# Minibinder variants against ATP synthase subunit delta

The target was ATP synthase subunit delta from an Acidobacteriota bacterium.

Target sequence: MDPQFIIEVATLAVIANRYAKALVDVSLKLGQQERVGKELNRFEELLSQNKELSSFYANPAIPLAKKRDATSEILAKLGFCNTTSNFIFILIDKHRINYFPEIRRAFQQEMNERLGIIQAEITTAFEVDHETKKRLEEKLAGLTGKKVFLKFNLSSALIGGVITRIGDTIYDGSIRQQLELIRARLSSD

Starting binder sequence: MSPPGSPAARRRLRALLEMVDRMRRRVRAIRRRLRARGRPRQLRRLERYYRRFKAAVRAGGDEYLLLRRLIMLKIVARELEAELDAS

Backbone model:
């Protein structure tokens, strides 16, 4: 592994967290956290779906004034609130717009931490009905003291109904233990 | 969107004013630490962003500009605090 690459990855994470935490602070204080989160997702989708736009932002030969003008037009059409709009313009002015995906992920992670939310994805071979999902979320919430949202994915490629993946937000041993118990129950035959 | 003078608009204004006051106190604390450690470049950076923030507060009536300067100053403050904590 190139030492320069390792330093660049660590620096990116530090930068993303600083920007994200500042936005989380303001969003929570203004009660705009849900709206800001949705708007960040929409902007990331726009960037991912429009490679020319991503290249436009990445191009150092394009003056900041042109980047700001294009962004103003885009954000007006999307109807973003002042908090999100100001944040995106800050990223442009500070030459951090290329880090937008990392900053959005850091925003989500910090917001979940501040709100006491655990989000996890679970893949099973069997469809999990709404009541089973709800019972598991309630049980895990009681064990962790946090709000738990589980997204279940069905994969017919699995054999034996095994829970194959707990999302990166689950490092709590009690959550892992409860998922193992449910996996064992689903696998009993 | 809340109309001017609505309960929601008043809550947002109060939240903004509280953030401004908290930010002023935070800047004073960072300034003291930077002076104590002899960090003149970092101190000049802090004061540049703080002046922009104060100008937005003094101008009044432009929530958009105030939010931008507040968010930017929060980012700079976090950077400086992290550097002070690491040294």
């Amino acid at each position: 592994m190139d030492p320069q690459f390792i330093i660049e990855v660590a620096t990116l994470a530090v930068i993303a967290n600083r920007y994200a935490k500042a936005l989380v602070d303001v969003s929570l204080k203004l009660g705009q956290q849900e709206r800001v989160g949705k708007e960040l997702n929409r902007f990331e989708e726009l960037l991912s779906q429009n490679k020319e736009l991503s290249s436009f932002y990445a191009n150092p030969a394009i003056p900041l004034a042109k980047k700001r003008d294009a962004t103003s037009e885009i954000l007006a059409k999307l109807g973003f609130c002042n908090t999100t709009s100001n944040f995106i313009f800050i990223l442009i002015d500070k030459h951090r717009i290329n880090y937008f995906p990392e900053i959005r992920r850091a925003f989500q992670q910090e917001m979940n931490e501040r709100l006491g939310i655990i989000q996890a994805e679970i893949t099973t071979a069997f469809e999990v009905d709404h009541e089973t999902k709800k019972r598991l979320e309630e049980k895990l919430a009681g064990l962790t003291g946090k709000k738990v949202f589980l997204k279940f994915n069905l994969s017919s490629a699995l054999i034996g109904g095994v829970i194959t993946r707990i999302g990166d937000t689950i490092y709590d041993g009690s959550i892992r233990q409860q998922l193992e118990l449910i996996r064992a129950r689903l696998s009993s035959d | 969107m809340s109309p001017p003078g609505s309960p929601a608009a008043r809550r947002r204004l109060r939240a903004l004013l509280e953030m401004v006051d908290r930010m002023r106190r935070r800047v004073r604390a960072i300034r003291r630490r930077l002076r104590a450690r002899g960090r003149p470049r970092q101190l000049r950076r802090l004061e540049r962003y703080y002046r922009r923030f104060k100008a937005a507060v003094r101008a009044g009536g432009d929530e958009y500009l105030l939010l931008r300067r507040l968010i930017m100053l929060k980012i700079v403050a976090r950077e400086l605090e992290a550097e002070l904590d690491a040294s």

All structures and binding outcomes here were predicted by a computational model, not measured.

## 1. Ile71 to Phe

In the starting binder, the first template, Ile71 on helix 3 lay against target Val26 and Ile90. The prediction for Ile71 to Phe placed it far below the template. No reliable binding pose emerged, perhaps because this interface could not accommodate the larger ring. The mutation was dropped.

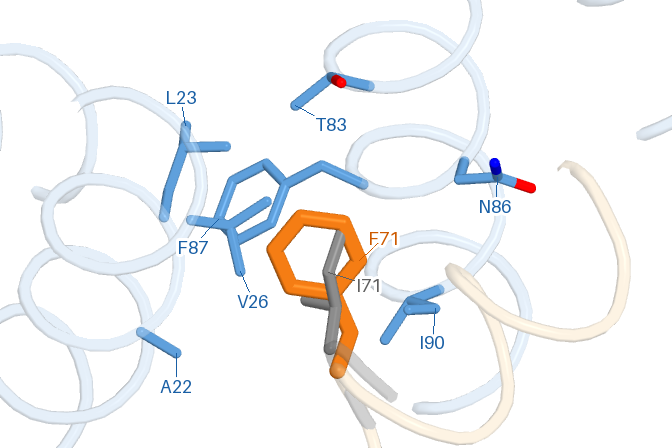
Binder Ile71 (gray) to Phe (orange), with target residues including Val26, Phe87 and Ile90 in blue. Each close-up shows one of several predicted models, with close polar atoms joined by dashes; a bond that most other predictions lack is treated as absent in the text.

## 2. Ile75 to Leu

Binder Ile75, one turn further along, touched target Tyr19 and Ala22. Changing it to Leu was expected to lower affinity. The binder adopted another pose, with Leu75 against target Lys77 and Leu78. Since both side chains are hydrophobic and equal in size, shape probably mattered. Ile75 stayed.

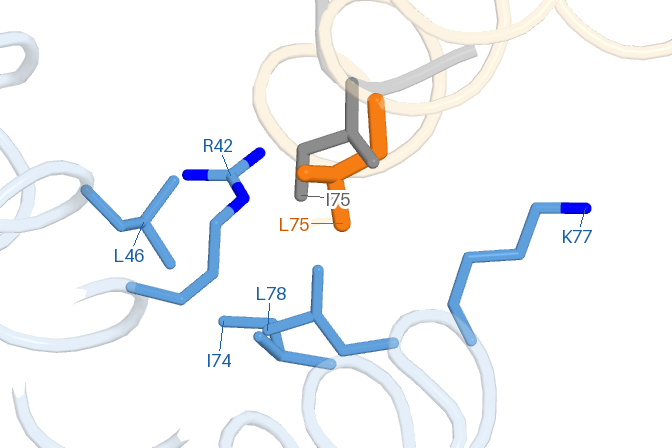
Ile75 to Leu near target Lys77 and Leu78, with the old binder laid onto the new pose.

## 3. Tyr64 to Leu

Tyr64, on binder helix 3, rested on target Asn82 and Asn86, with a backbone hydrogen bond to the latter. With Leu in its place, predicted binding was far weaker. The model could not place the binder with confidence, suggesting that an aliphatic side chain suited these polar amides poorly. The template was unchanged.

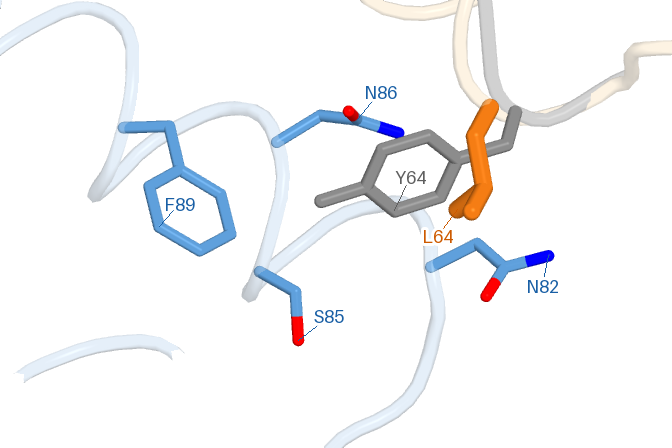
Tyr64 to Leu, with target Asn82, Ser85, Asn86 and Phe89.

## 4. Glu79 to Arg

Glu79, on binder helix 3, leaned on target Arg18. When Arg was introduced there, modelled binding declined. No dependable pose was found, and repulsion between the two arginines was a plausible cause. Glu79 was retained.

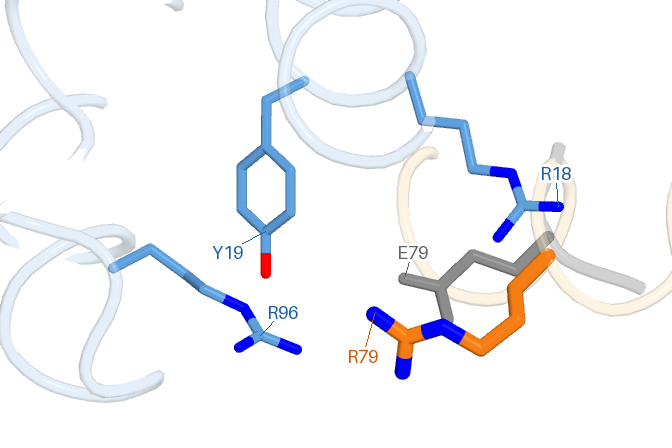
Glu79 to Arg, laid onto the template's pose beside target Arg18, Tyr19 and Arg96.

## 5. Met72 to Ile

Met72, on binder helix 3, contacted target Ile90 and Lys94. In the Ile mutant, predicted binding was roughly preserved. The pose differed, however, with Ile72 meeting target Glu73, Ile74 and Lys77, so the tie did not show that Ile fitted the original site. The template kept Met72.

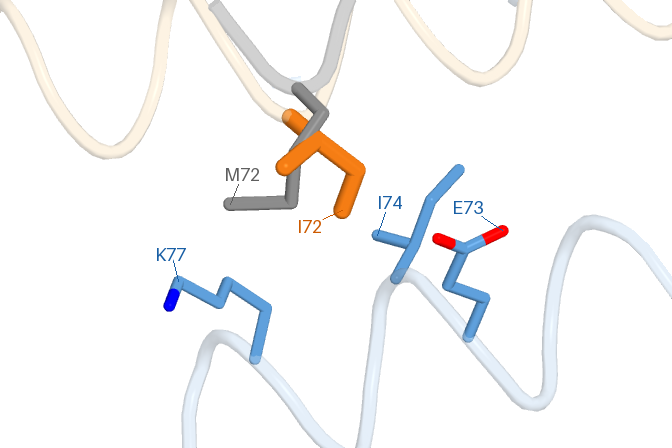
Met72 to Ile near target Glu73, Ile74 and Lys77, with the old binder laid onto the new pose.

## 6. Glu18 to Asp and Arg68 to Leu

Glu18, on binder helix 1, formed a salt bridge with target Lys29. Binder Arg68, on helix 3, hydrogen-bonded to target Asn86 and lay along Phe89 and Ile90. Modelling of Asp18 with Leu68 put the variant below the template, and it was dropped.

In a changed pose, Asp18 had no stable partner and Leu68 touched target Glu73. Either shorter side chain may have removed an anchor.

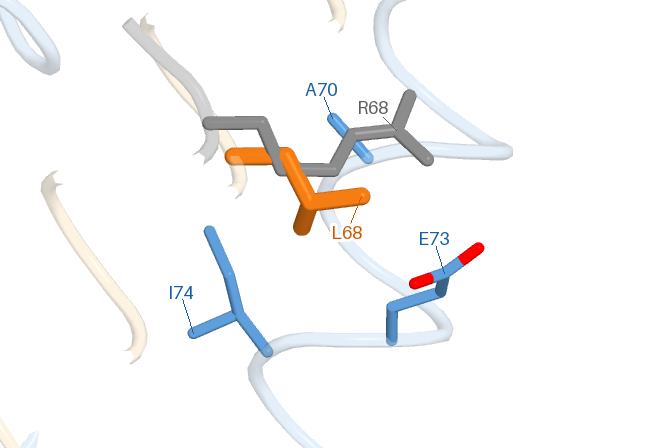
Arg68 to Leu near target Ala70, Glu73 and Ile74, with the old binder laid onto the new pose.

## 7. Arg12 to His

Arg12, on binder helix 1, only grazed target Leu30 and Gln32. His at this position was expected to raise affinity. Its ring settled against Leu30, a hydrophobic neighbour that probably suited it better than it did a long, charged chain. This variant became the template.

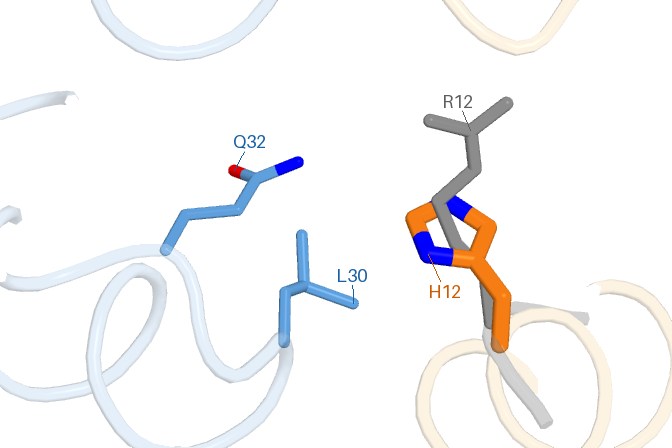
Arg12 to His, with target Leu30 and Gln32.

## 8. Tyr64 to His

Binder Tyr64 still sat on target Asn82 and Asn86. With His in its place, computed binding was far stronger than for the template. His64 kept the packing and backbone hydrogen bond with Asn86 and added a side-chain hydrogen bond to it. A compact polar ring apparently matched this amide better than either Tyr or Leu. His64 was carried forward.

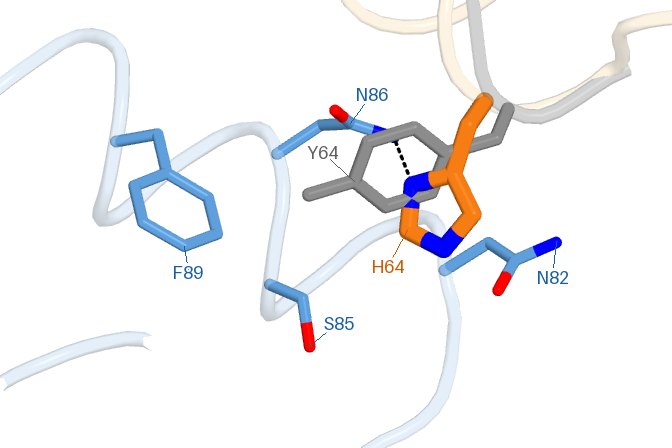
Tyr64 to His, with target Asn82, Ser85, Asn86 and Phe89.

## 9. Met19 to Leu

Met19, on binder helix 1, nestled among target Val26, Lys29 and Leu30. When Leu was introduced, predicted binding held steady. Leu19 reached the same residues, suggesting that this patch accepted either hydrophobic shape. Met19 remained in the template.

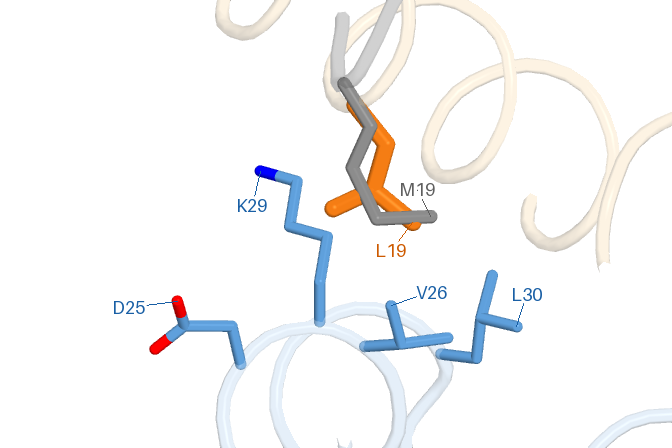
Met19 to Leu, with target Asp25, Val26, Lys29 and Leu30.

## 10. Ile71 to Phe and Arg78 to Tyr

Binder Ile71 now touched only target Ile90. Arg78, also on binder helix 3, formed a salt bridge with target Asp25 but lay among the target's positive Arg18, Lys21 and Arg114. The prediction for Phe71 with Tyr78 placed the pair above the template, and both were adopted.

Phe71 spread across target Ala22, Leu23, Val26, Asn86 and Phe87. Tyr78 lay against Arg18 and Lys21 and hydrogen-bonded to Asp25, which also gained a salt bridge from binder Arg26. Binder Tyr49 lost its hydrogen bond to target Lys94, and His64 its backbone bond to Asn86.

Broader packing and less charge repulsion may have outweighed those losses. Phe71 alone had fared badly in variant 1, so its fit seemed to depend on Tyr78, the new histidines, or both.

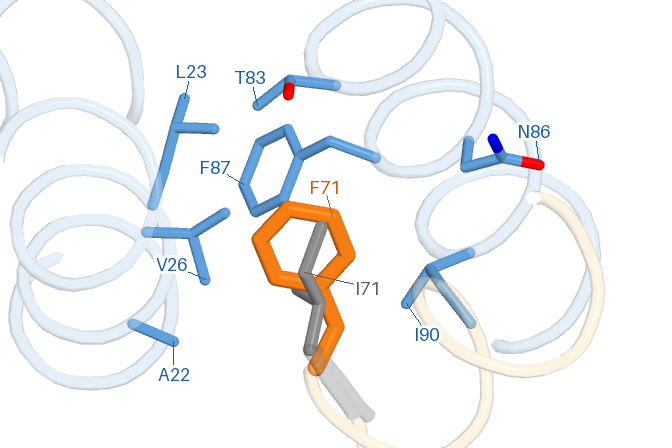
Ile71 to Phe among target residues including Ala22, Leu23, Val26 and Phe87.

## 11. Glu79 to Asp

Binder Glu79 rested against target Arg18. The Asp mutant had about the same predicted binding. Asp79 formed a salt bridge with Arg18 while binder Tyr78 lost contact with that residue, so gain and loss may have cancelled. The template was unchanged.

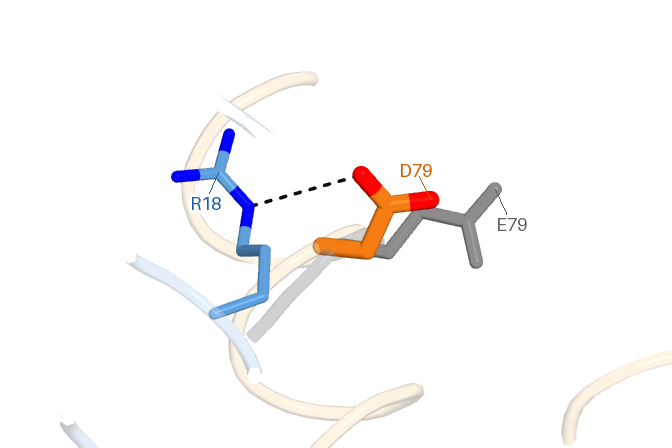
Glu79 to Asp, with target Arg18.

## 12. Tyr78 to Trp and Glu79 to Arg

Binder Tyr78 contacted target Arg18, Lys21 and Asp25, and Glu79 also touched Arg18. Trp78 and Arg79 together were expected to lower affinity sharply. The model found no convincing pose. Arg79 had already been unfavorable alone, and the bulky Trp may have added to the damage. Neither was kept.

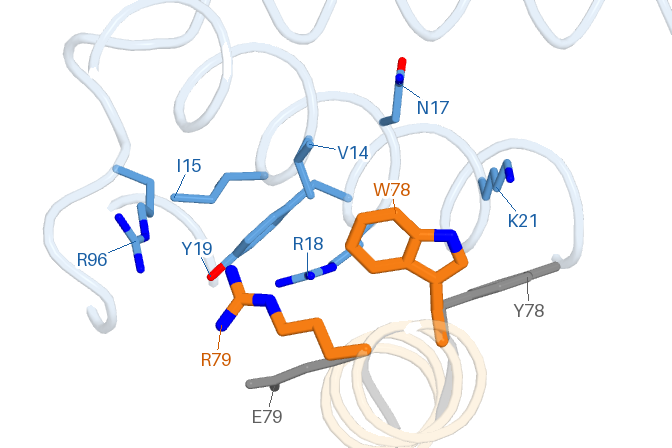
Tyr78 to Trp and Glu79 to Arg, laid onto the template's pose near target Arg18, Tyr19 and Lys21.

## 13. His64 to Tyr and Tyr78 to Arg

Binder His64 and Tyr78 hydrogen-bonded to target Asn86 and Asp25, respectively. With the original Tyr64 and Arg78 back in place, modelled binding was far weaker, and the template stood.

Asn86 kept its backbone bond with position 64 but lost the side-chain hydrogen bonds from that position and binder Arg68. Arg78 paired with Asp25 in place of binder Arg26, and sat near target Lys21 and Arg114. Lost bonds and renewed repulsion could both have contributed.

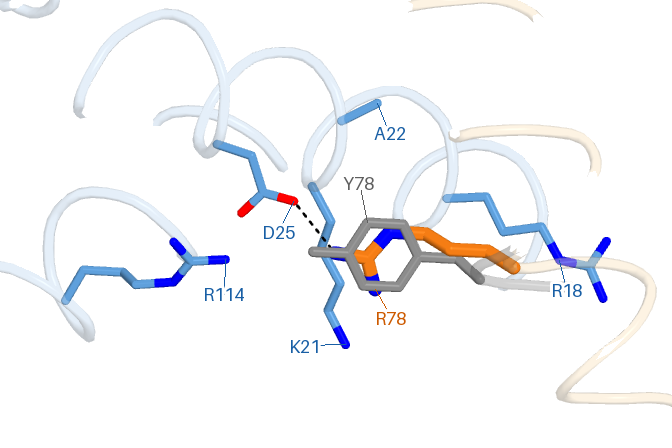
Tyr78 to Arg, with target Arg18, Lys21, Asp25 and Arg114.

## 14. Glu18 to Trp and Tyr78 to Trp

Binder Glu18 paired with target Lys29, while Tyr78 spanned target Arg18, Lys21 and Asp25. When Trp was introduced at both positions, predicted binding declined steeply. Trp18 touched Lys29 without a salt bridge, Trp78 reached only Lys21, and binder Arg26 lost its bridge to Asp25. Aromatic bulk seemed a poor substitute for these polar interactions. The variant was discarded.

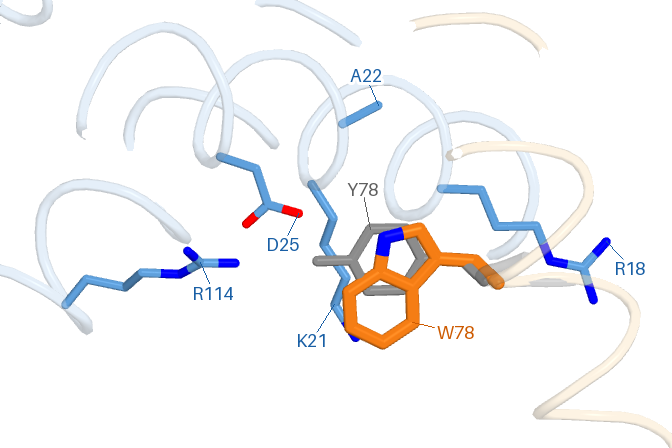
Tyr78 to Trp, with target Arg18, Lys21, Asp25 and Arg114.

## 15. Arg26 to Glu and Glu63 to Ser

Arg26, on binder helix 1, bridged to target Asp25, and Glu63, on helix 3, just brushed target Asn82. In the mutant carrying Glu26 and Ser63, computed binding was diminished. Glu26 made no lasting contact, Ser63 stayed marginal, and binder Phe71 lost touch with target Asn86. Charge reversal near Asp25 was the likelier cause, though neither mutation was tested alone. Both were dropped.

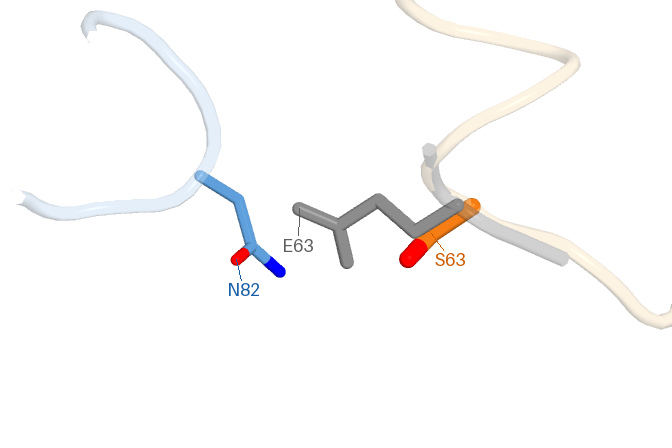
Glu63 to Ser, with target Asn82.

## 16. Phe71 to Ser and Glu79 to Asp

Binder Phe71 covered the patch around target Leu23, Val26 and Phe87, and Glu79 touched target Arg18. Modelling of Ser71 with Asp79 put the variant far below the template, which was retained. No trustworthy pose remained. Because Asp79 alone had been neutral, the likely cause was replacing a large hydrophobic ring with a small polar group.

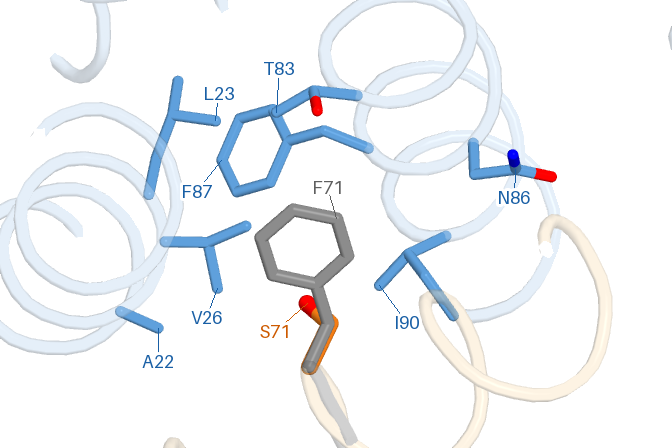
Phe71 to Ser, laid onto the template's pose near target Leu23, Val26 and Phe87.

## 17. Tyr49 to Val and Lys74 to Asp

Tyr49, on binder helix 2, scarcely reached target Lys94. Binder Lys74, on helix 3, lay over target Ala22 and Val26 and formed a salt bridge with Asp25. Val49 and Asp74 together were expected to lower affinity, and were not adopted.

Val49 had no steady partner. Asp74 still touched Ala22 but brought negative charge beside Asp25, and binder Arg26 lost its bridge too. Disruption around Asp25 probably outweighed a new contact between binder Leu70 and target Val26, although the mutations were not separated.

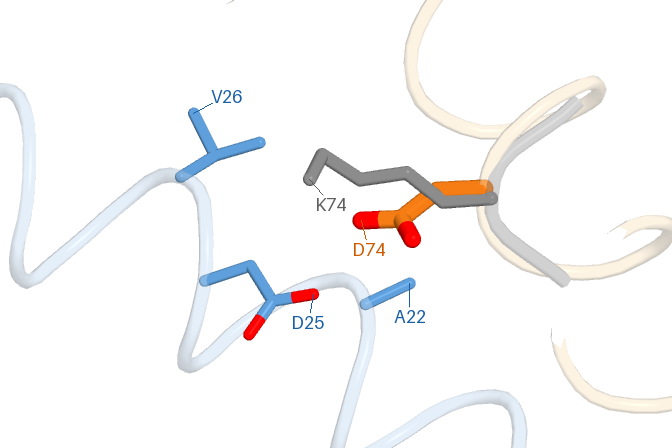
Lys74 to Asp, with target Ala22, Asp25 and Val26.

## Final design

Variant 10 was the best overall, with far better predicted binding than the start and a confidently modelled interface. It carried Arg12 to His, Tyr64 to His, Ile71 to Phe and Arg78 to Tyr.

Final binder sequence: MSPPGSPAARRHLRALLEMVDRMRRRVRAIRRRLRARGRPRQLRRLERYYRRFKAAVRAGGDEHLLLRRLFMLKIVAYELEAELDAS

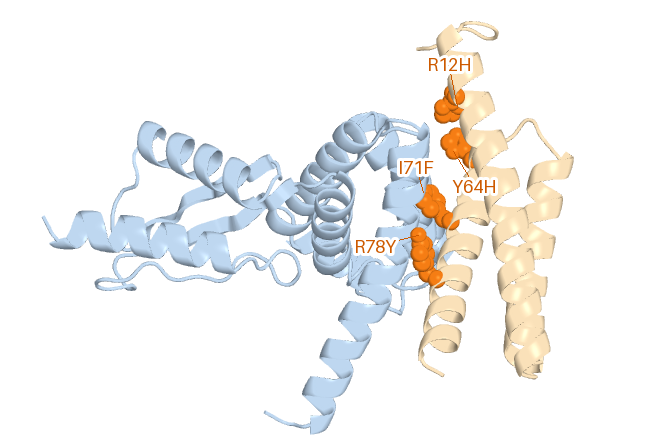
The final complex, with the target pale blue, the binder pale orange and the changed side chains as orange spheres.

## What the predictions favored

Binder helix 3 carried most of the interface. The predictions favored His64 for hydrogen bonding to target Asn86, the largest gain from a single mutation. With His12 and His64 present, they also favored Phe71 on the target's hydrophobic patch together with neutral Tyr78, which could bond to target Asp25 amid positive charges. Binder Arg68, Met72 and Ile75 added packing, and variants that altered them shifted pose.

On helix 1, the predictions preferred His12 against target Leu30 and accepted Met or Leu at position 19. Complementary charges surrounded the core: binder Arg26 and Lys74 at target Asp25, binder Glu18 at target Lys29, and Glu or Asp at binder position 79 by target Arg18.

The single mutations argued against Leu at binder positions 64 or 75, Arg at 79, and Phe71 without the accompanying changes. The paired mutations argued, less directly, against Ser at 71, acidic residues at 26 or 74, and Trp at 18 or 78.